# An antibody Fv against an Actinomadura GAF domain protein

The binder covers a surface of helices, strand and loops on a GAF domain-containing protein from Actinomadura. Arginine side chains lie there among nonpolar patches.

Target sequence: MSADQQAMLPEVRNMANGRGAGDGAHQAAGRLAGALRSMAVISRVDGAALMLAAEPSGLRAVGGSTREGLTLQYAQQLVQAGPALDAVSAGHPVAVDDLDGHPDRPGYARLALTAAPVRAVLAVPVHVGGEVVGALNFYQCTPCPWTSRQIALGEHLAETTADLLVRLAARPAAGDGAHGLP

The starting binder is an antibody Fv with heavy (HC) and light (LC) chains: VH: QVQLQESGPGLVKPSETLSLTCTVSGYSISSTDLWGWIRQPPGKGLEWIGSILAIGIATYNPSLKTRVTISVDTSKNQFSLKLSSVTAADTAVYYCARIDYDPDLFPLGPLGYFDIWGQGTMVTVSS VL: QSALTQPPSASGSPGQSVTISCTGTSSDIGGYDAVSWYQQHPGKAPKLMIYEVSKRPSGVPDRFSGSKSGNTASLTVSGLQAEDEADYYCSSVDSNDNHVFGGGTKLTVL

In silico complex, binder last:
């Protein structure tokens, strides 16, 4: 955890709450969506999505590699339940191998199967400056016995996401969009 | 072209339940869209009643929440409104609408706008 | 009644520009880029004119434009035409996912 991340934590929180981004918020959203598409390809999963902690509402859906993935994160936001919220609360990854057979989340599992043919979810907390600021979610339309290697890759991509959030938060409110994002 | 059409009784007695259906044509109800109900009392402004994801998650105007139920039936390509214990104050034109959003936005806030509206149906509450 | 404040009326002559304001709070307009504007002719359903502060749907002329500054959004109608005479409603969504509307502005074309 770098001292640069700790110094930028207030700016990331402002960005997550819709503060300090100004007109650059639309450009940041586009870059975030592109990064999530790339992360889904790298992870060989059907999609990736991000939720961030935003006052006063708690976790909110902020981006997805597909419209279905973003809608699924919005469903978690609306019901205040799901693997992303669990990962943030626990501070470690939450892996659901098959939503259809998961008895302790029946409402979320039913919603996921109905809304998108999502069967498996890996939610990975995103840390900035030692604090959890959200969750990076990976999903599959087939059951997936998430391996330790896949979870570790998810954790590395969560670190990449943290670095991206810091860079997006560091941009001036009036700045243009297309600087050096990965 | 996507079209929305409200249907239901135009006259409802006080204390009864107002029940309306919105039929969607030219489009299959999608799990990625929100659908909404809005009303407009005669000579007054627009009031959001509630919204529903097709998967069955509803959000309601806090002022109506205890009396309102919104549901969706994807097999009929319809969504519905029930408003219980009506009074004369519930007399209005009722609209159904599709709520859309740009998935590439940085949506740290609320999503959606009403991009397609039904024609509206007048519901009068009188004894 | 409404969570957002609009002037009750506005007017302009053909060819002129008119701006309609919509004021909310930091919990809605000020906090998010979710402002939309609706045109409603008498007896008709509302029609989306502007979404996400400044974007126009396909088929809406570019003489309709939107912006915001702080907690106040603005709809500008330039090159006024007789058909622009209608009621205009602003809308936003708040931090609790509630949709809120302004009280409406009656635009008269003189």
């Amino acid at each position: 955890m770098s001292a640069d991340q700790q110094a930028m934590l207030p700016e990331v929180r402002n960005m997550a709450n819709g503060r300090g981004a100004g007109d650059g918020a639309h450009q940041a959203a586009g870059r975030l969506a592109g990064a999530l598409r790339s992360m889904a390809v790298i992870s060989r999963v059907d999609g990736a999505a991000l939720m961030l902690a935003a006052e006063p509402s708690g976790l909110r859906a902020v981006g997805g590699s597909t419209r279905e993935g973003l809608t699924l994160q919005y469903a978690q936001q609306l019901v205040q339940a799901g693997p992303a919220l669990d990962a943030v609360s626990a501070g470690h990854p939450v892996a659901v191998d098959d939503l259809d057979g998961h008895p302790d989340r029946p409402g979320y599992a039913r919603l996921a199967l109905t809304a998108a043919p999502v069967r498996a979810v890996l939610a990975v907390p995103v840390h900035v400056g030692g604090e959890v600021v959200g969750a990076l979610n990976f999903y599959q339309c087939t059951p997936c016995p998430w391996t330790s290697r896949q979870i570790a890759l998810g954790e590395h991509l969560a670190e990449t996401t943290a670095d991206l959030l810091v860079r997006l938060a560091a941009r001036p409110a009036a700045g243009d969009g297309a600087h050096g994002l990965p | 072209q996507v079209q929305l059409q409200e249907s239901g009784p135009g006259l409802v007695k006080p204390s009864e339940t107002l029940s309306l259906t919105c039929t969607v044509s030219g489009y299959s109800i999608s799990s990625t869209d929100l659908w909404g109900w809005i009303r407009q009392p005669p000579g007054k402004g627009l009031e959001w009643i509630g919204s529903i994801l097709a998967i069955g998650i509803a959000t309601y105007n806090p002022s109506l929440k205890t009396r309102v139920t919104i549901s969706v039936d994807t097999s009929k390509n319809q969504f519905s409104l029930k408003l219980s214990s009506v009074t004369a104050a519930d007399t209005a034109v009722y609209y159904c609408a599709r709520i859309d959003y740009d998935p590439d936005l940085f949506p740290l806030g609320p999503l959606g706008y009403f991009d397609i509206w039904g024609q509206g149906t007048m519901v009068t509450v009188s004894s | 009644q409404s969570a957002l404040t609009q002037p009750p009326s506005a007017s302009g002559s053909p060819g002129q520009s008119v701006t309609i304001s919509c004021t909310g709070t930091s919990s809605d307009i000020g906090g998010y880029d979710a402002v939309s504007w609706y045109q409603q002719h008498p007896g008709k359903a509302p029609k989306l004119m502007i979404y996400e502060v400044s974007k126009r749907p396909s088929g809406v002329p570019d003489r309709f434009s939107g912006s915001k500054s702080g907690n106040t959004a603005s709809l500008t109608v330039s090159g006024l035409q007789a058909e622009d005479e209608a009621d205009y409603y602003c809308s936003s969504v708040d931090s609790n996912d509630n949709h809120v509307f302004g009280g409406g502005t009656k635009l008269t074309v003189l």

Numbering is sequential along each chain, and residues without an HC or LC label belong to the target. All structures and binding effects here are model predictions, and experiments might show otherwise. Each variant is built on, and compared with, the current lead, the best design so far.

## CDR-H3 and its neighbours

The variant with HC Tyr101His, HC Leu105Ile and HC Pro110Lys is predicted to engage the target less strongly than the starting design. In that design, HC Tyr101 lies against Arg67 and Leu70, HC Leu105 rests on His26, and HC Pro110 grazes Arg60. The variant has no reliable pose, so its contacts are unknown. A smaller ring may cover less surface, and lysine may be repelled by Arg60.

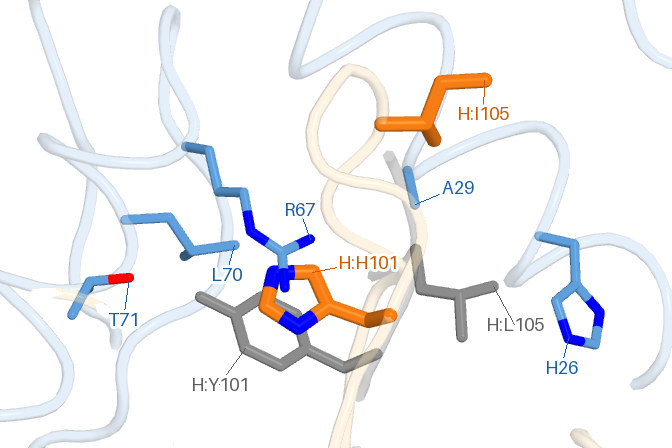
HC Leu105Ile and HC Tyr101His overlaid on the earlier pose near His26, Arg67 and Leu70, with old side chains gray, new ones orange and target residues blue. Throughout, dashed lines are the polar contacts of just the one model drawn; the text goes by what most predictions agree on, which may be fewer bonds.

Pairing HC Phe106Leu with LC Gly31Tyr gives a worse predicted binder than the current lead. The original residues only brush Val62 and Gly18, respectively, and the variant cannot be placed with confidence. Such faint contacts do not explain the loss.

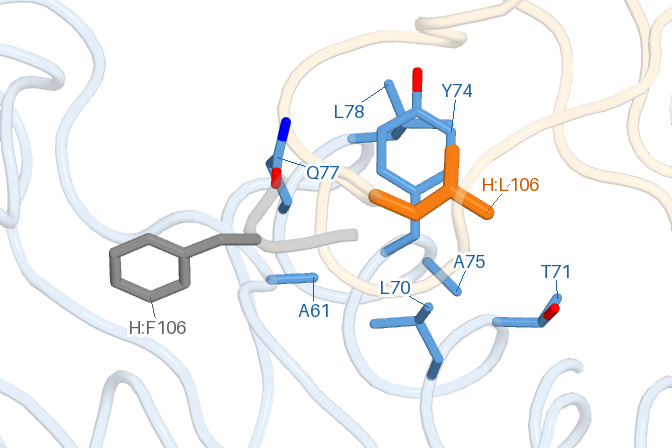
HC Phe106Leu overlaid on the earlier pose near Ala61, Leu70 and Tyr74.

With HC Thr32His, HC Asp104Leu and HC Phe106Ile, the modelled grip is looser than before. HC Thr32 hydrogen-bonds to Arg67 and sits against Glu68 and Thr71, while HC Asp104 forms a salt bridge with Arg37. The new pose is uncertain, but leucine cannot pair with a charge, which is one plausible cost.

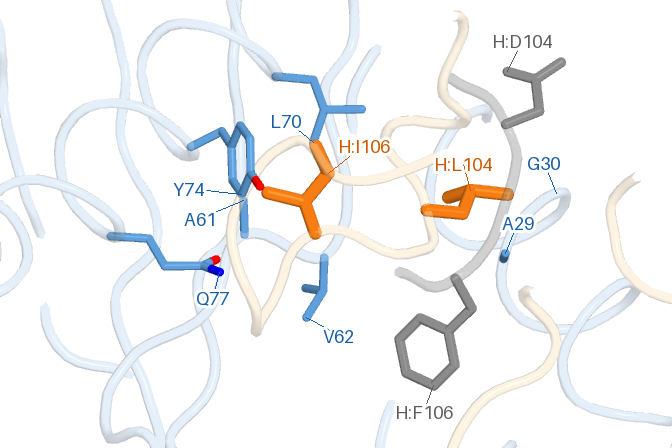
HC Phe106Ile and HC Asp104Leu overlaid on the earlier pose near Ala29, Val62 and Tyr74.

## CDR-H1, CDR-H3 and the Arg67 helix

If HC Ser31Trp and HC Thr32Gln are made, binding is expected to be far poorer. HC Ser31 only skims Thr71 and Thr114, whereas HC Thr32 fits against the helix carrying Arg67. No dependable pose emerges. Both replacements are larger, so they may crowd this edge of the interface.

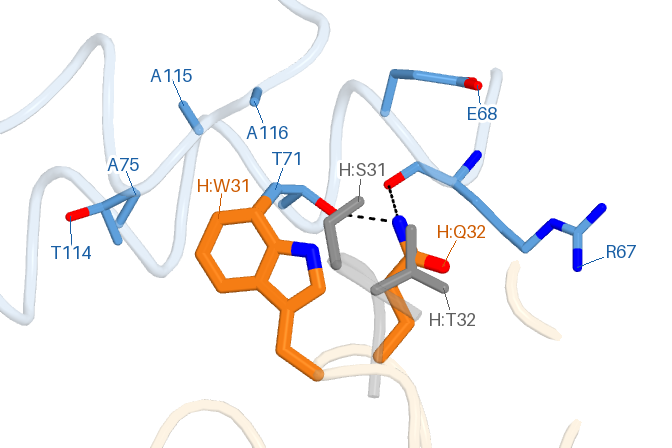
HC Thr32Gln and HC Ser31Trp beside Arg67, Glu68, Thr71 and Thr114.

Introducing HC Phe106Ile alone lowers the predicted affinity and leaves the pose unresolved. This mutation is therefore enough to do harm without its two earlier partners. The phenylalanine's slight contact with Val62 offers little explanation. Since leucine also appears in a weaker variant, the flat ring may help shape the loop.

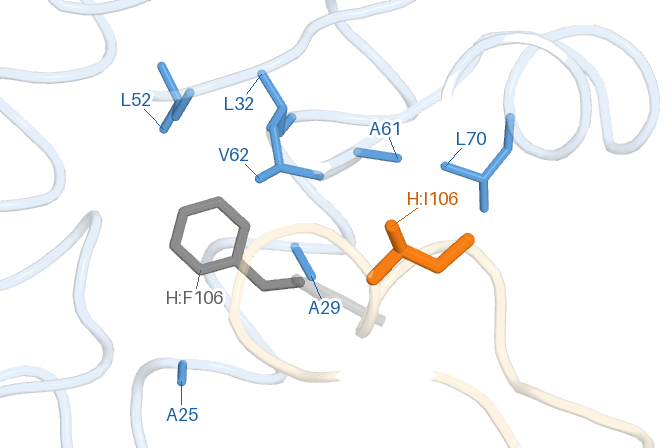
HC Phe106Ile overlaid on the earlier pose near Ala61, Val62 and Leu70.

The variant with HC Thr32Gln, HC Tyr101Gln and LC Asp97Tyr is computed to engage the target less strongly than the current lead. It replaces two residues touching Arg67, along with an aspartate that forms a salt bridge with Arg60 and a hydrogen bond with Gln77. Without a trustworthy pose, we can only suspect the missing ring or the missing charge.

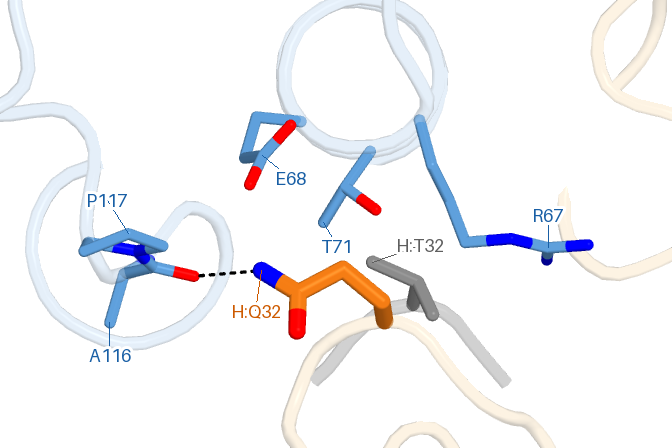
HC Thr32Gln beside Arg67, Glu68 and Thr71.

The combination of HC Tyr101Phe and HC Pro110Phe is modelled as a worse binder than the current lead. Again the pose is uncertain. Phenylalanine retains a ring that could cover Arg67 and Leu70, but lacks tyrosine's hydroxyl. Replacing the proline near Arg60 adds bulk and frees the backbone, so either mutation could be responsible.

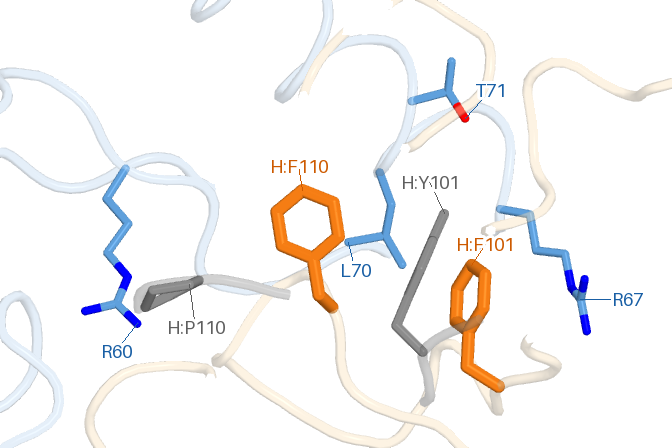
HC Tyr101Phe and HC Pro110Phe with Arg60, Arg67 and Leu70.

## The heavy-chain loops and the surface around Val62

With HC Leu34Val and HC Pro107Trp, the predicted grip is far tighter than before, and this variant becomes the current lead. HC Pro107 touches only Val62. The tryptophan reaches Met15, Ala29 and Leu32 as well, and its main chain hydrogen-bonds to that of Val62. A broad indole suits this nonpolar patch, and tryptophan has the backbone NH that proline lacks.

The pose also shifts: HC Asp104 meets Ala33, HC Leu108 meets His26, and LC Asp33 hydrogen-bonds to the Gly22 backbone. Neither residue at HC position 34 makes a steady target contact. The tryptophan is thus the likelier cause, although no variant separates the two.

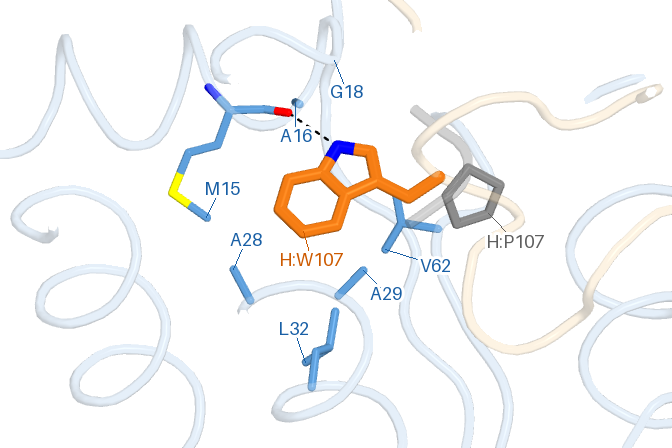
HC Pro107Trp among Met15, Ala29, Leu32 and Val62.

If HC Ser31Phe and HC Tyr101Ala are made, binding is likely to be far poorer. In the current lead, the serine grazes Thr71 and Ala116, and the tyrosine lies against Arg67. The variant has no reliable placement. Alanine probably leaves the arginine uncovered, while phenylalanine, like tryptophan earlier, may be too bulky at HC position 31.

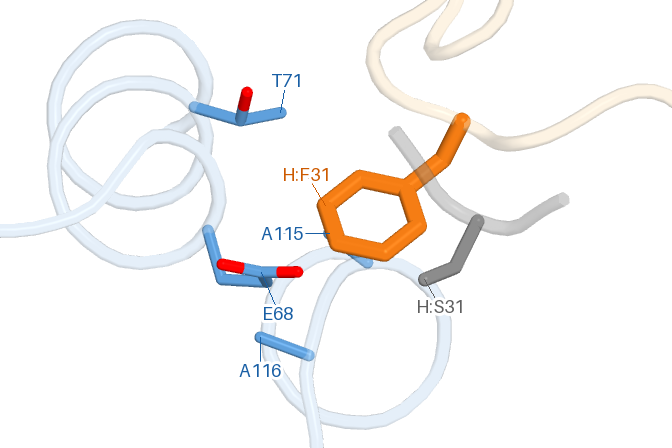
HC Ser31Phe beside Glu68, Thr71, Ala115 and Ala116.

Introducing HC Leu105Ile, HC Leu108Pro and LC Gly30Ala sharply lowers the computed affinity. The isoleucine keeps His26 and adds Ala29, while the alanine loses glycine's faint contact with Ala21. HC Leu108 rests on Ala25, His26 and Ala29, but proline there lies against Gly18 instead.

Although HC Trp107 gains Ala28, it loses its backbone bond to Val62. HC Ile57 also leaves Thr114, and HC Leu111 leaves Tyr74. The proline may distort the loop beside the tryptophan, though its effect is not isolated.

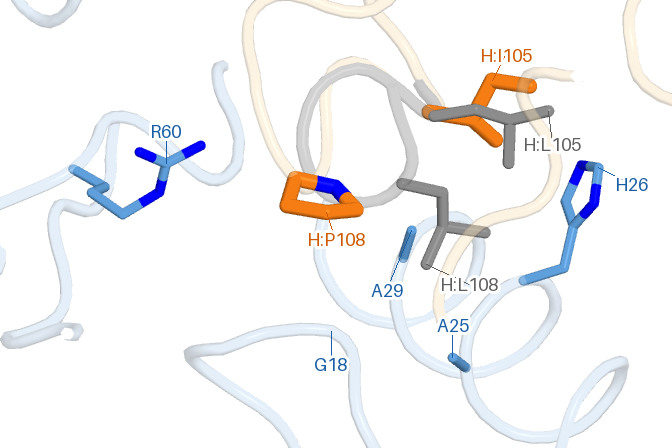
HC Leu108Pro and HC Leu105Ile with Gly18, Ala25, His26 and Ala29.

## The light-chain loops and CDR-H3, from Asn17 to Gln77

The LC Tyr32Trp variant is predicted to engage the target more strongly than the current lead, and replaces it. Tyrosine hydrogen-bonds to Arg60, whereas tryptophan lies against Asn17, Gly18 and Arg60. Elsewhere, HC Trp107 gains Ala28 and LC Asp33 loses its bond to Gly22. This single mutation earns the credit, apparently because wider ring contact outweighs the lost hydrogen bonds.

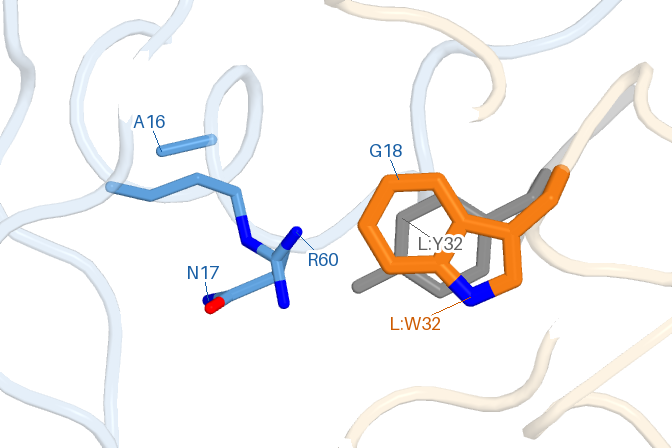
LC Tyr32Trp beside Asn17, Gly18 and Arg60.

Combining HC Trp107Ile, HC Leu108Pro and LC Trp32Tyr gives a far worse predicted binder than the current lead, with no credible pose. It removes both acquired tryptophans and the leucine lying on Ala25, His26 and Ala29. HC Trp107, which by now also hydrogen-bonds to the Met15 backbone, spans a patch that isoleucine is probably too small to fill.

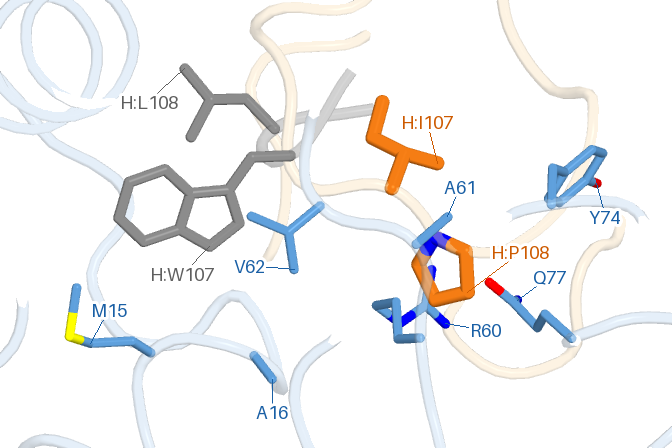
HC Trp107Ile and HC Leu108Pro overlaid on the earlier pose near Met15, Arg60 and Val62.

With HC Tyr101Trp, HC Pro103Ile and HC Leu111Ala, the modelled grip is tighter than before, and all three carry forward. The tyrosine touches and hydrogen-bonds to Arg67. Tryptophan covers both Arg67 and Leu70, and bonds to the arginine through its own backbone. Isoleucine extends proline's Arg67 contact to Gly64 and Thr66.

Alanine only grazes Tyr74, where leucine made firmer contact, and LC Gly31 gains a main-chain hydrogen bond with Arg19. Broader packing around Arg67 plausibly explains the gain, but the individual contributions are unknown.

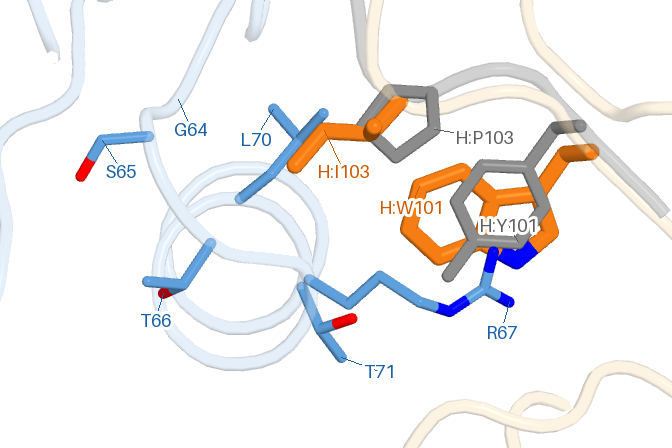
HC Tyr101Trp and HC Pro103Ile beside Gly64, Thr66, Arg67 and Leu70.

If LC Trp32Tyr and LC Asp97Glu are made, binding is expected to be far poorer. The tyrosine gives up Asn17, Gly18 and Arg60 and merely brushes His26. Glutamate only grazes Arg60, losing aspartate's salt bridge and its hydrogen bonds to Tyr74 and Gln77.

The pose shifts, bringing HC Ile55 and HC Ile57 onto Tyr74 while CDR-H1 loses contact with Glu68 and Ala115. Glutamate preserves the charge, so side-chain length may matter here, although the tyrosine probably shares the blame.

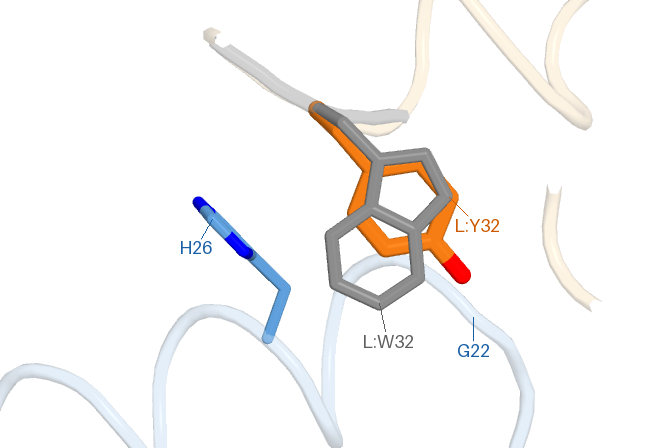
LC Trp32Tyr near Gly22 and His26, with the old binder overlaid on the new pose.

## What the target asks of a binder

The best design carries HC Leu34Val, HC Tyr101Trp, HC Pro103Ile, HC Pro107Trp, HC Leu111Ala and LC Tyr32Trp. It is predicted to bind far better than the starting design, and its interface is modelled with confidence.

Final sequences: VH: QVQLQESGPGLVKPSETLSLTCTVSGYSISSTDVWGWIRQPPGKGLEWIGSILAIGIATYNPSLKTRVTISVDTSKNQFSLKLSSVTAADTAVYYCARIDWDIDLFWLGPAGYFDIWGQGTMVTVSS VL: QSALTQPPSASGSPGQSVTISCTGTSSDIGGWDAVSWYQQHPGKAPKLMIYEVSKRPSGVPDRFSGSKSGNTASLTVSGLQAEDEADYYCSSVDSNDNHVFGGGTKLTVL

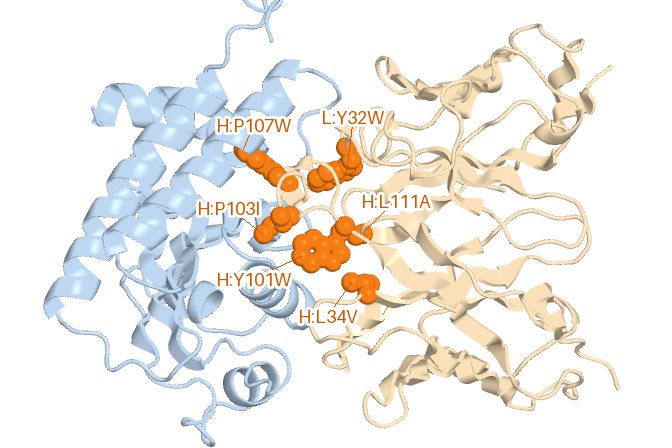
The final complex, with the target pale blue, the binder pale orange and side chains that differ from the start as orange spheres.

The predictions favor large aromatic side chains at three sites: HC Trp107 on the patch formed by Met15, Ala28, Ala29, Leu32 and Val62, HC Trp101 over Arg67 and Leu70, and LC Trp32 against Asn17, Gly18 and Arg60. They also favor keeping HC Phe106, which finally rests on Ala61, Leu70 and Tyr74.

Around these rings, the preferred design places aliphatic HC Ile103 by Thr66 and HC Leu105 and HC Leu108 on His26. HC Asp104 and LC Asp97 pair with Arg37 and Arg60, respectively.

The predictions disfavor isoleucine at HC 106. On weaker evidence, from combined mutations, they also argue against bulk at HC 31 and 32, small or nonaromatic residues at HC 101 and 107, proline at HC 108, and replacing either of those aspartates.